Tuning a nanobody against a polyketide cyclase family protein

The target is an Alteromonadaceae protein, or possibly one domain of it, from the polyketide cyclase / dehydrase and lipid transport family. The site combines hydrophobic loop and helix surfaces with strands bearing charged side chains.

Target sequence: MLDSVGVTIRKEDKCQMVNVYYQKKIAAKPQALRDILLDHHNLSDFFNAYFSVLRQENTNEISGGKGCVREVSILGVRFKEEMVHADDKRIEYRVVGDFPVKAHTGSIEFVPKENATLVSYRIRCRAPWYIPRWLLQRFLQNDVEQCLNRLGARFDSR

Starting binder, a 118-residue nanobody: EVQLVESGGGLVQPGGSLTLSCAASGSISGASITAWYRQAPGKKRELVAGILNNGSTFYMDSVKGRFTISRDNAKNSVYLQMNSLRAEDTAVYYCAALFLRESVYIYWGQGTLVTVSS

Structure prediction before any mutation:
């Protein structure tokens, strides 16, 4: 009896968590890549989504940086994202509130490598009950891969 | 407001086929996801198959290759063709239309029972 209760694993936390990751070495300086990814108006070049800026960045922040709020429209879903941090090393953003996902963070890191930048993109969130984790995982994984592949292609000399 | 009514459930032998239908009282063409869920006794409701706003389809792994979801926007209807049915497919099947904009609106049908048994 007691060990059955005491051994119960909180599977809802494990089953709900989504963690996607992709990295790509891109032949550009960190600042150039950052500036492109903070050009919210043109992010549809990198994502299958439409973006509009609802609120500008906080005072003394870089253009499109911390405090900026954008509306995202993808596949009939519309929600807001807030930029939490932006500099030469990292961009971080989150979904505002708990829709369409919970506890969301998006993080893009830039590490200089000789003639290039190693760009690492990670999204973490909790899937709501009406969206299975496997489906959300597949969409978000495709998003991060497509973003970095398209970004890399912009600087590809081939 | 959208009302959904499922039909086509019943008793079928393993390996058999059924087609489920879902008729909507209003337009479902604008839904973010139009989907079939199922719930077996004692289990959580799970998504089986769905159609995204852009027409793309997706399936849970256990039904890929056996089930086909389709939508007829002119008839405001969605269908689930279920082939090669197995005992573990036994469940109440629910049609759903999910409108996921700035908030969640989900319209559910009342369900149709599918029993796969020898």
């Amino acid at each position: 009896m007691l060990d059955s209760v005491g051994v119960t694993i909180r599977k809802e936390d494990k089953c709900q968590m989504v963690n996607v990751y992709y990295q790509k070495k891109i032949a550009a300086k960190p600042q150039a890549l950052r500036d492109i990814l903070l050009d919210h108006h043109n992010l549809s070049d990198f994502f299958n989504a439409y973006f509009s800026v609802l609120r500008q960045e906080n005072t003394n922040e870089i253009s499109g940086g911390k405090g900026c709020v954008r509306e995202v429209s993808i596949l009939g879903v519309r929600f807001k994202e807030e930029m939490v941090h932006a500099d030469d090393k990292r961009i971080e953003y989150r979904v505002v509130g708990d829709f369409p996902v919970k506890a969301h963070t998006g993080s893009i890191e830039f590490v200089p490598k000789e003639n290039a930048t190693l760009v690492s993109y990670r999204i973490r969130c909790r899937a709501p009950w009406y969206i299975p984790r496997w489906l959300l995982q597949r969409f978000l994984q495709n998003d991060v891969e497509q973003c970095l592949n398209r970004l890399g292609a912009r600087f590809d000399s081939r | 407001e959208v009302q959904l009514v499922e039909s086509g459930g019943g008793l079928v032998q393993p390996g058999g086929s059924l087609t489920l239908s879902c008729a909507a009282s209003g337009s479902i063409s604008g839904a973010s996801i139009t989907a079939w869920y199922r719930q077996a006794p004692g289990k959580k409701r799970e998504l089986v198959a769905g159609i995204l706003n852009n027409g793309s389809t997706f399936y849970m792994d256990s039904v890929k290759g056996r089930f086909t979801i389709s939508r007829d926007n002119a008839k405001n209807s969605v269908y689930l063709q279920m082939n090669s049915l197995r005992a573990e497919d036994t469940a109440v099947y629910y049609c759903a239309a999910l409108f996921l904009r700035e908030s969640v609106y989900i319209y559910w049908g009342q369900g149709t029972l599918v029993t796969v048994s020898s």

Numbering runs sequentially along each chain, without an antibody scheme. All structures here are computed models, and all outcomes are predictions rather than measurements.

Initially, the binder's CDR3 loop pairs with the backbone of target Arg78 and covers target Val77, Phe99, Trp129 and Tyr130. CDR1, CDR2 and the framework add surrounding contacts. Each variant is compared with its parent, the best design so far.

Q: What happens when binder Arg101, in CDR3, changes to Gln?

A: A predicted gain makes this the new parent. Both side chains only graze target Gly76, Arg78 and Phe99. Next door, binder Glu102 acquires a salt bridge to target Arg78, so the benefit may be indirect.

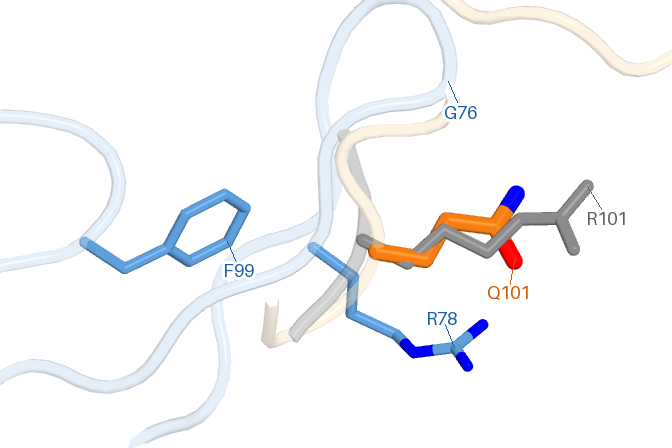
Arg101 to Gln near target Gly76, Arg78 and Phe99, with the old side chain gray, the new one orange and target residues blue. Dashes in these pictures mark polar contacts in a single prediction; the text counts only contacts that most of the models share.

Q: How about binder Ser32 to Ala, Gln101 to Arg and Glu102 to Asp together?

A: The predicted loss is large. In the parent, Ser32 of CDR1 hydrogen bonds to the backbone of target Gly76, and Ala has no hydroxyl to offer. That may matter, but the variant cannot be placed reliably on the target, leaving the cause uncertain.

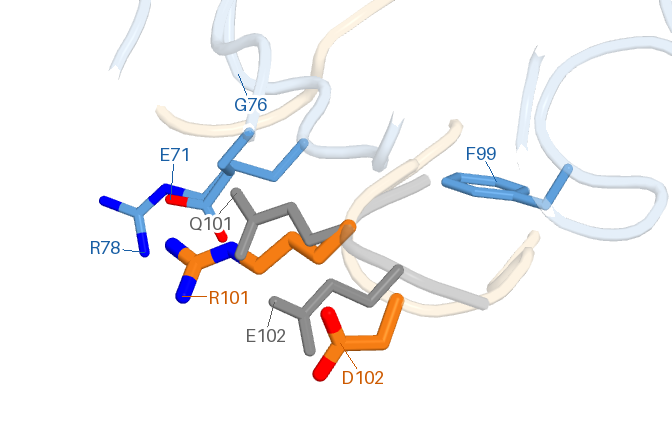
Glu102 to Asp and Gln101 to Arg, with target Glu71, Gly76, Arg78 and Phe99.

Q: What does binder Ser103 to Gly do?

A: The prediction is essentially unchanged, and the parent stays. Either CDR3 residue merely brushes target Phe99, suggesting that the serine side chain contributes little.

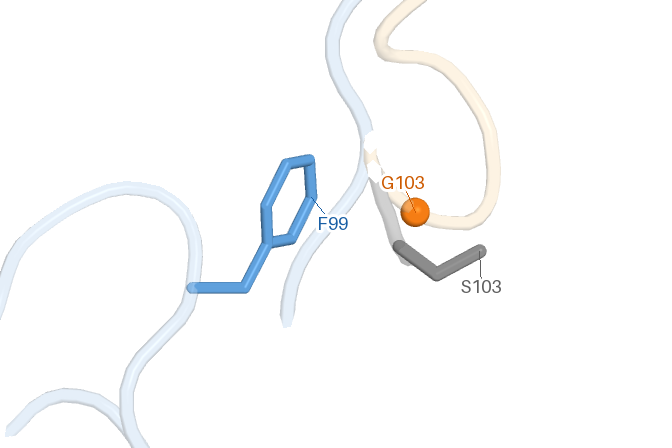
Ser103 to Gly beside target Phe99.

Q: What follows from binder Ser32 to His, Phe58 to Met and Ser103 to Ile?

A: They bring a predicted loss. His32 keeps the hydrogen bond to target Gly76 and packs against Gly76 and Val77. In CDR2, Met58 holds target Leu135 but gives up Trp134, while Ile103 finds no lasting contact. Binder Asn53 trades its packing for a hydrogen bond to the target Leu75 backbone, and binder Glu102 loses its salt bridge. No single mutation can be blamed.

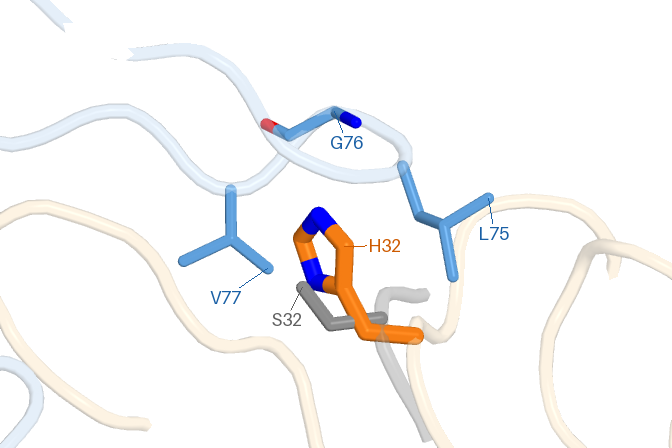
Ser32 to His, with target Leu75, Gly76 and Val77.

Q: And binder Asn53 to Leu, Gln101 to Arg and Tyr105 to Asp?

A: This is a predicted gain, and all three carry forward. In CDR2, Asn53 touched target Leu75 and Gly76, whereas Leu53 meets only Leu75, plausibly a better hydrophobic match. Arg101 brings a like charge near target Arg78, and position 105 in CDR3 has no stable contact before or after. The contacts do not settle which mutation helps.

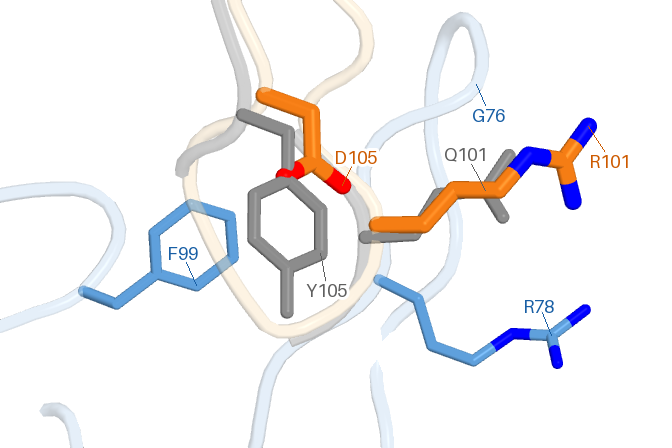
Gln101 to Arg and Tyr105 to Asp, with target Gly76, Arg78 and Phe99.

Q: How does binder Asn54 to Arg fare?

A: It gives a predicted loss. Asn54 in CDR2 rests against target Leu75, and Arg loses that contact, perhaps because a long, charged side chain suits the hydrophobic spot poorly.

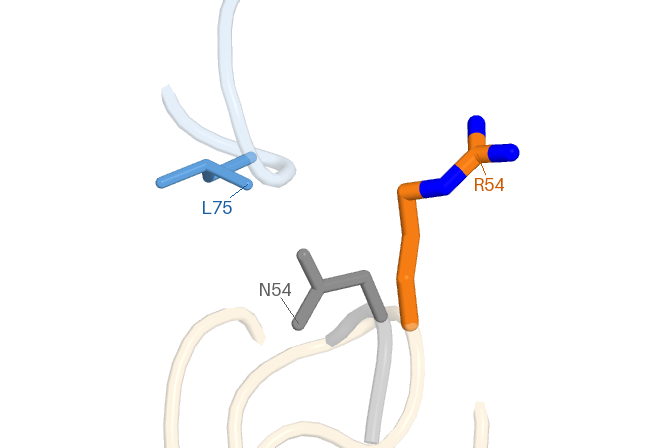
Asn54 to Arg beside target Leu75.

Q: What about binder Leu100 to Glu?

A: A large predicted loss follows, with no dependable model of the complex. Leu100 in CDR3 nestles against target Val77, Phe99 and Tyr130 while its backbone bonds to that of Arg78. Burying a charge there is probably costly.

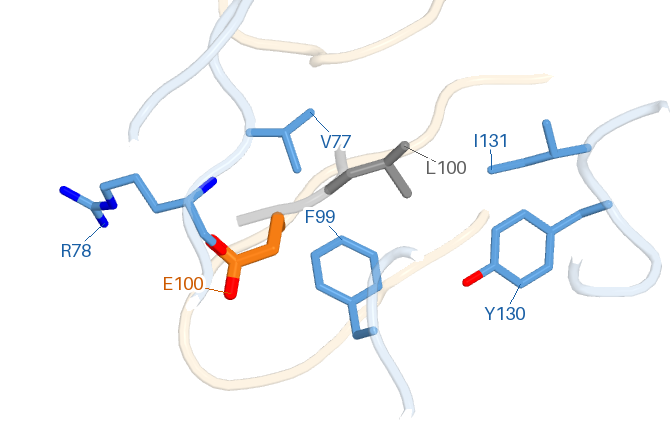
Leu100 to Glu among target Val77, Arg78, Phe99, Tyr130 and Ile131.

Q: What if the binder takes Asn54 to Met, Tyr59 to Thr and Leu100 to Tyr?

A: The result is a large predicted loss. The mutations alter contacts with target Leu75, a glancing one with Trp134, and the patch around Phe99, respectively. Tyr may be too bulky at position 100, but without a trustworthy placement the effects cannot be separated.

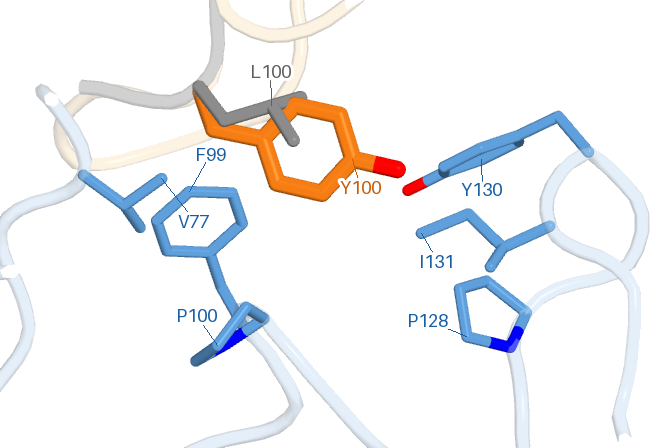
Leu100 to Tyr, with target residues including Val77, Phe99, Tyr130 and Ile131.

Q: How do binder Phe58 to Leu, Tyr59 to Phe and Glu102 to Thr combine?

A: They produce a large predicted loss. Leu58 still meets target Leu135, and the Phe59 backbone bonds to target Arg138. Thr102, however, loses both the salt bridge and the backbone bond to target Arg78, which now pairs with binder Arg101. Binder Ser32 also releases target Gly76, so the binding loops may have shifted.

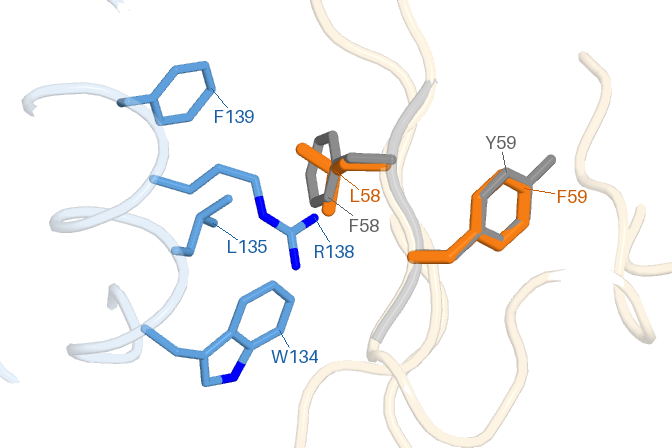
Phe58 to Leu and Tyr59 to Phe near target Trp134, Leu135, Arg138 and Phe139, with the old binder overlaid on the new pose.

Q: What comes of binder Ser32 to Tyr alone?

A: The predicted loss is large. Tyr lies against target Leu75 and Val77 but forfeits the hydrogen bond to Gly76. Extra packing apparently cannot replace a small, well-placed donor.

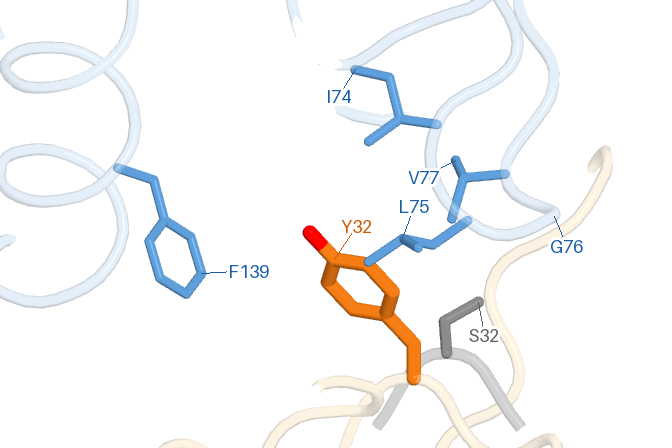
Ser32 to Tyr, with target Ile74, Leu75, Gly76, Val77 and Phe139.

Q: What about binder Leu100 to Tyr, Arg101 to His and Ser103 to Gly?

A: This variant also shows a large predicted loss. Tyr100 keeps leucine's packing partners but loses the backbone bond to target Arg78, and binder Ser32 loses its bond to target Gly76. His101 and Gly103 make only faint contact. The larger ring may displace the backbone, though its effect is not isolated.

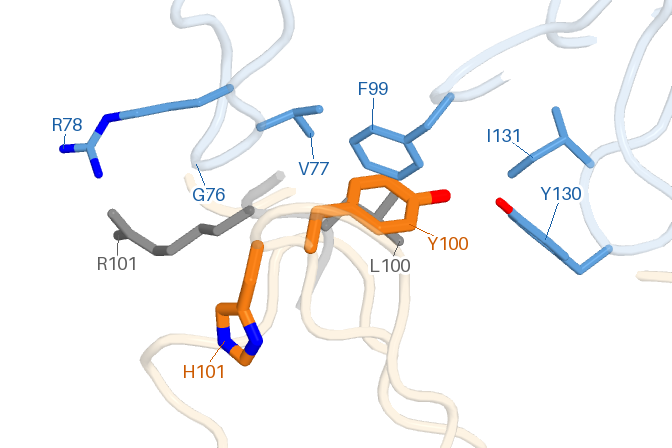
Leu100 to Tyr and Arg101 to His, with target residues including Val77, Arg78, Phe99 and Tyr130.

Q: How does binder Leu100 to Phe fare alongside Arg101 to Gln?

A: The pair yields a predicted loss. Phe100 adds target Ile131 to its packing, but its backbone bond to target Arg78 passes to binder Gln101, and binder Ser32 lets go of target Gly76. More hydrophobic contact seems not to offset the altered hydrogen bonding.

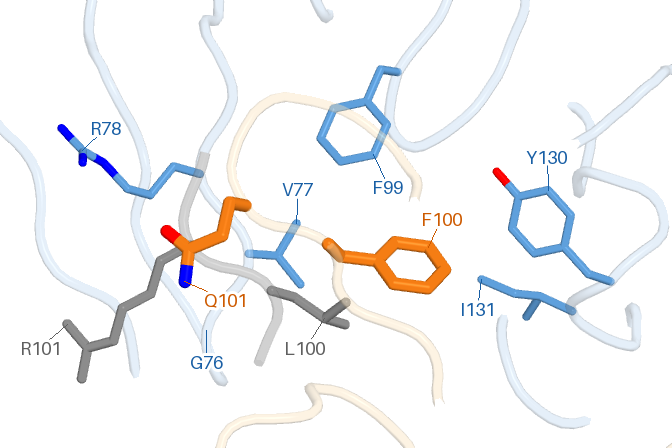
Leu100 to Phe and Arg101 to Gln, with target residues including Arg78, Phe99, Tyr130 and Ile131.

Q: What do binder Asn54 to Tyr and Phe58 to Met do?

A: They cause a large predicted loss. Tyr54 still touches target Leu75, and Met58 reaches target Trp134 as well as Leu135, so local packing does not explain it. Rearrangement might: binder Ser32 switches its bond from target Gly76 to Leu75, and binder Arg101 gains a backbone bond to target Arg78.

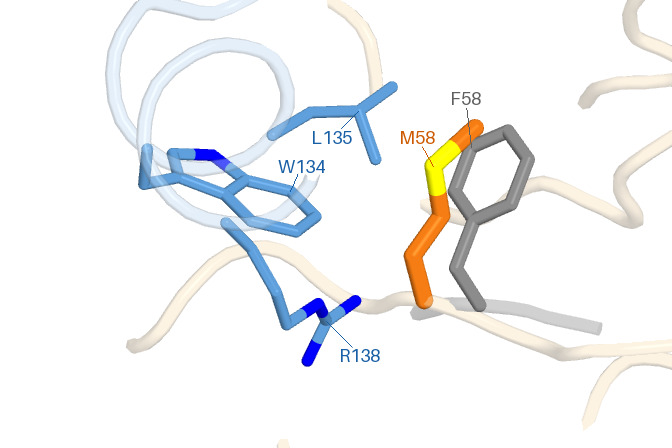
Phe58 to Met near target Trp134, Leu135 and Arg138.

Q: What happens with binder Glu102 to Asp and Val104 to Pro?

A: There is a predicted gain, and this variant becomes the parent. Asp102 keeps the backbone bond and salt bridge to target Arg78 and adds a bridge to Lys80, despite remaining near the target's acidic Glu71. The shorter acid may sit better between the positive charges. Pro104, like Val, lies against target Phe99 and Tyr130.

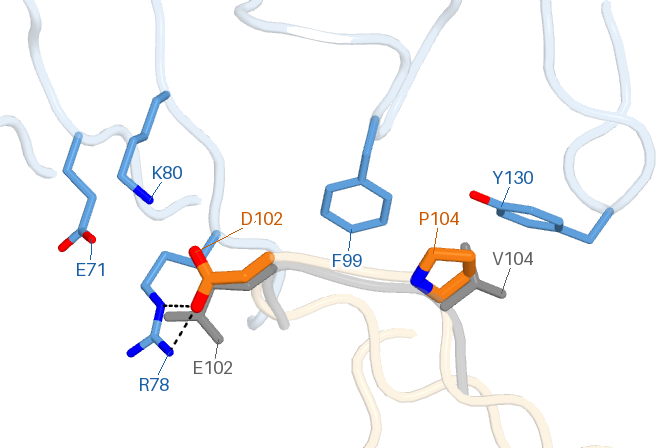
Glu102 to Asp and Val104 to Pro, with target Glu71, Arg78, Lys80, Phe99 and Tyr130.

Q: What if binder Pro104 returns to Val?

A: The prediction holds about level, so the parent keeps Pro. Both residues cover target Phe99 and Tyr130, and their similar outcomes point to Asp102 as the source of the preceding gain.

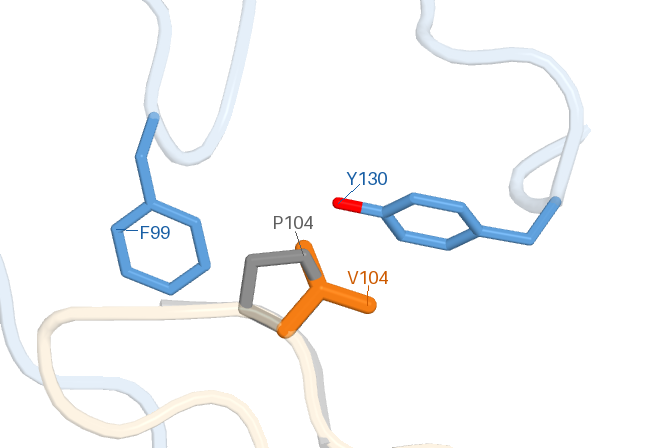
Pro104 to Val beside target Phe99 and Tyr130.

Q: How does binder Ile106 to Val turn out?

A: It brings a predicted loss. Ile106 in CDR3 spans target Trp129 and Tyr130, while the shorter Val reaches only Trp129. The missing contact is the likely cause.

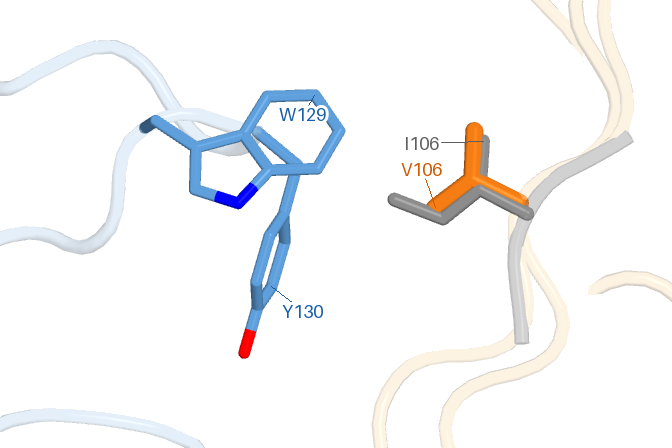
Ile106 to Val beside target Trp129 and Tyr130.

The best design overall carries Asn53 to Leu, Glu102 to Asp, Val104 to Pro and Tyr105 to Asp, with position 101 back at Arg. It shows a large predicted gain over the start, with a confidently modelled interface.

Final sequence: EVQLVESGGGLVQPGGSLTLSCAASGSISGASITAWYRQAPGKKRELVAGILLNGSTFYMDSVKGRFTISRDNAKNSVYLQMNSLRAEDTAVYYCAALFLRDSPDIYWGQGTLVTVSS

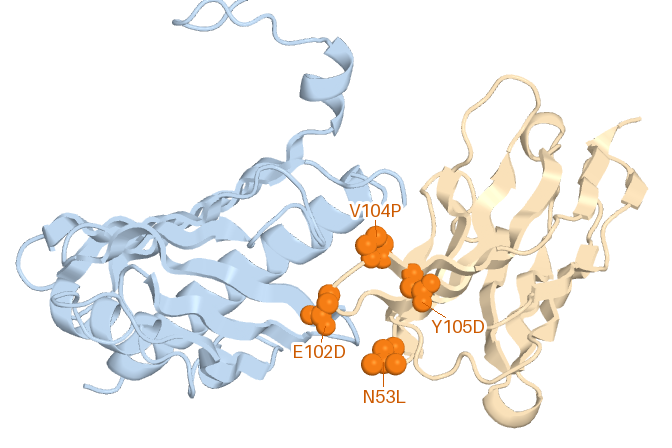
The final complex, with the target pale blue, the binder pale orange and side chains that differ from the start as orange spheres.

For this target, the predictions favor a CDR3 that pairs with the backbone of target Arg78 and covers the neighboring aromatic surface. On the binder, that means Leu at 100, Asp at 102 for target Arg78 and Lys80, Val or Pro at 104, and Ile at 106 to reach target Tyr130. They also favor the small donor Ser32 facing target Gly76, and Asn54 beside target Leu75. Binder Leu53 and Phe58 supply hydrophobic packing, though neither is tested alone.

The predictions discourage binder Glu100, Tyr32, Arg54 and Val106. Aromatics at 100 and replacements for Phe58 appear only in losing combinations. Added packing is best treated with caution whenever it disturbs the hydrogen bonds to the backbone of target Gly76 and Arg78.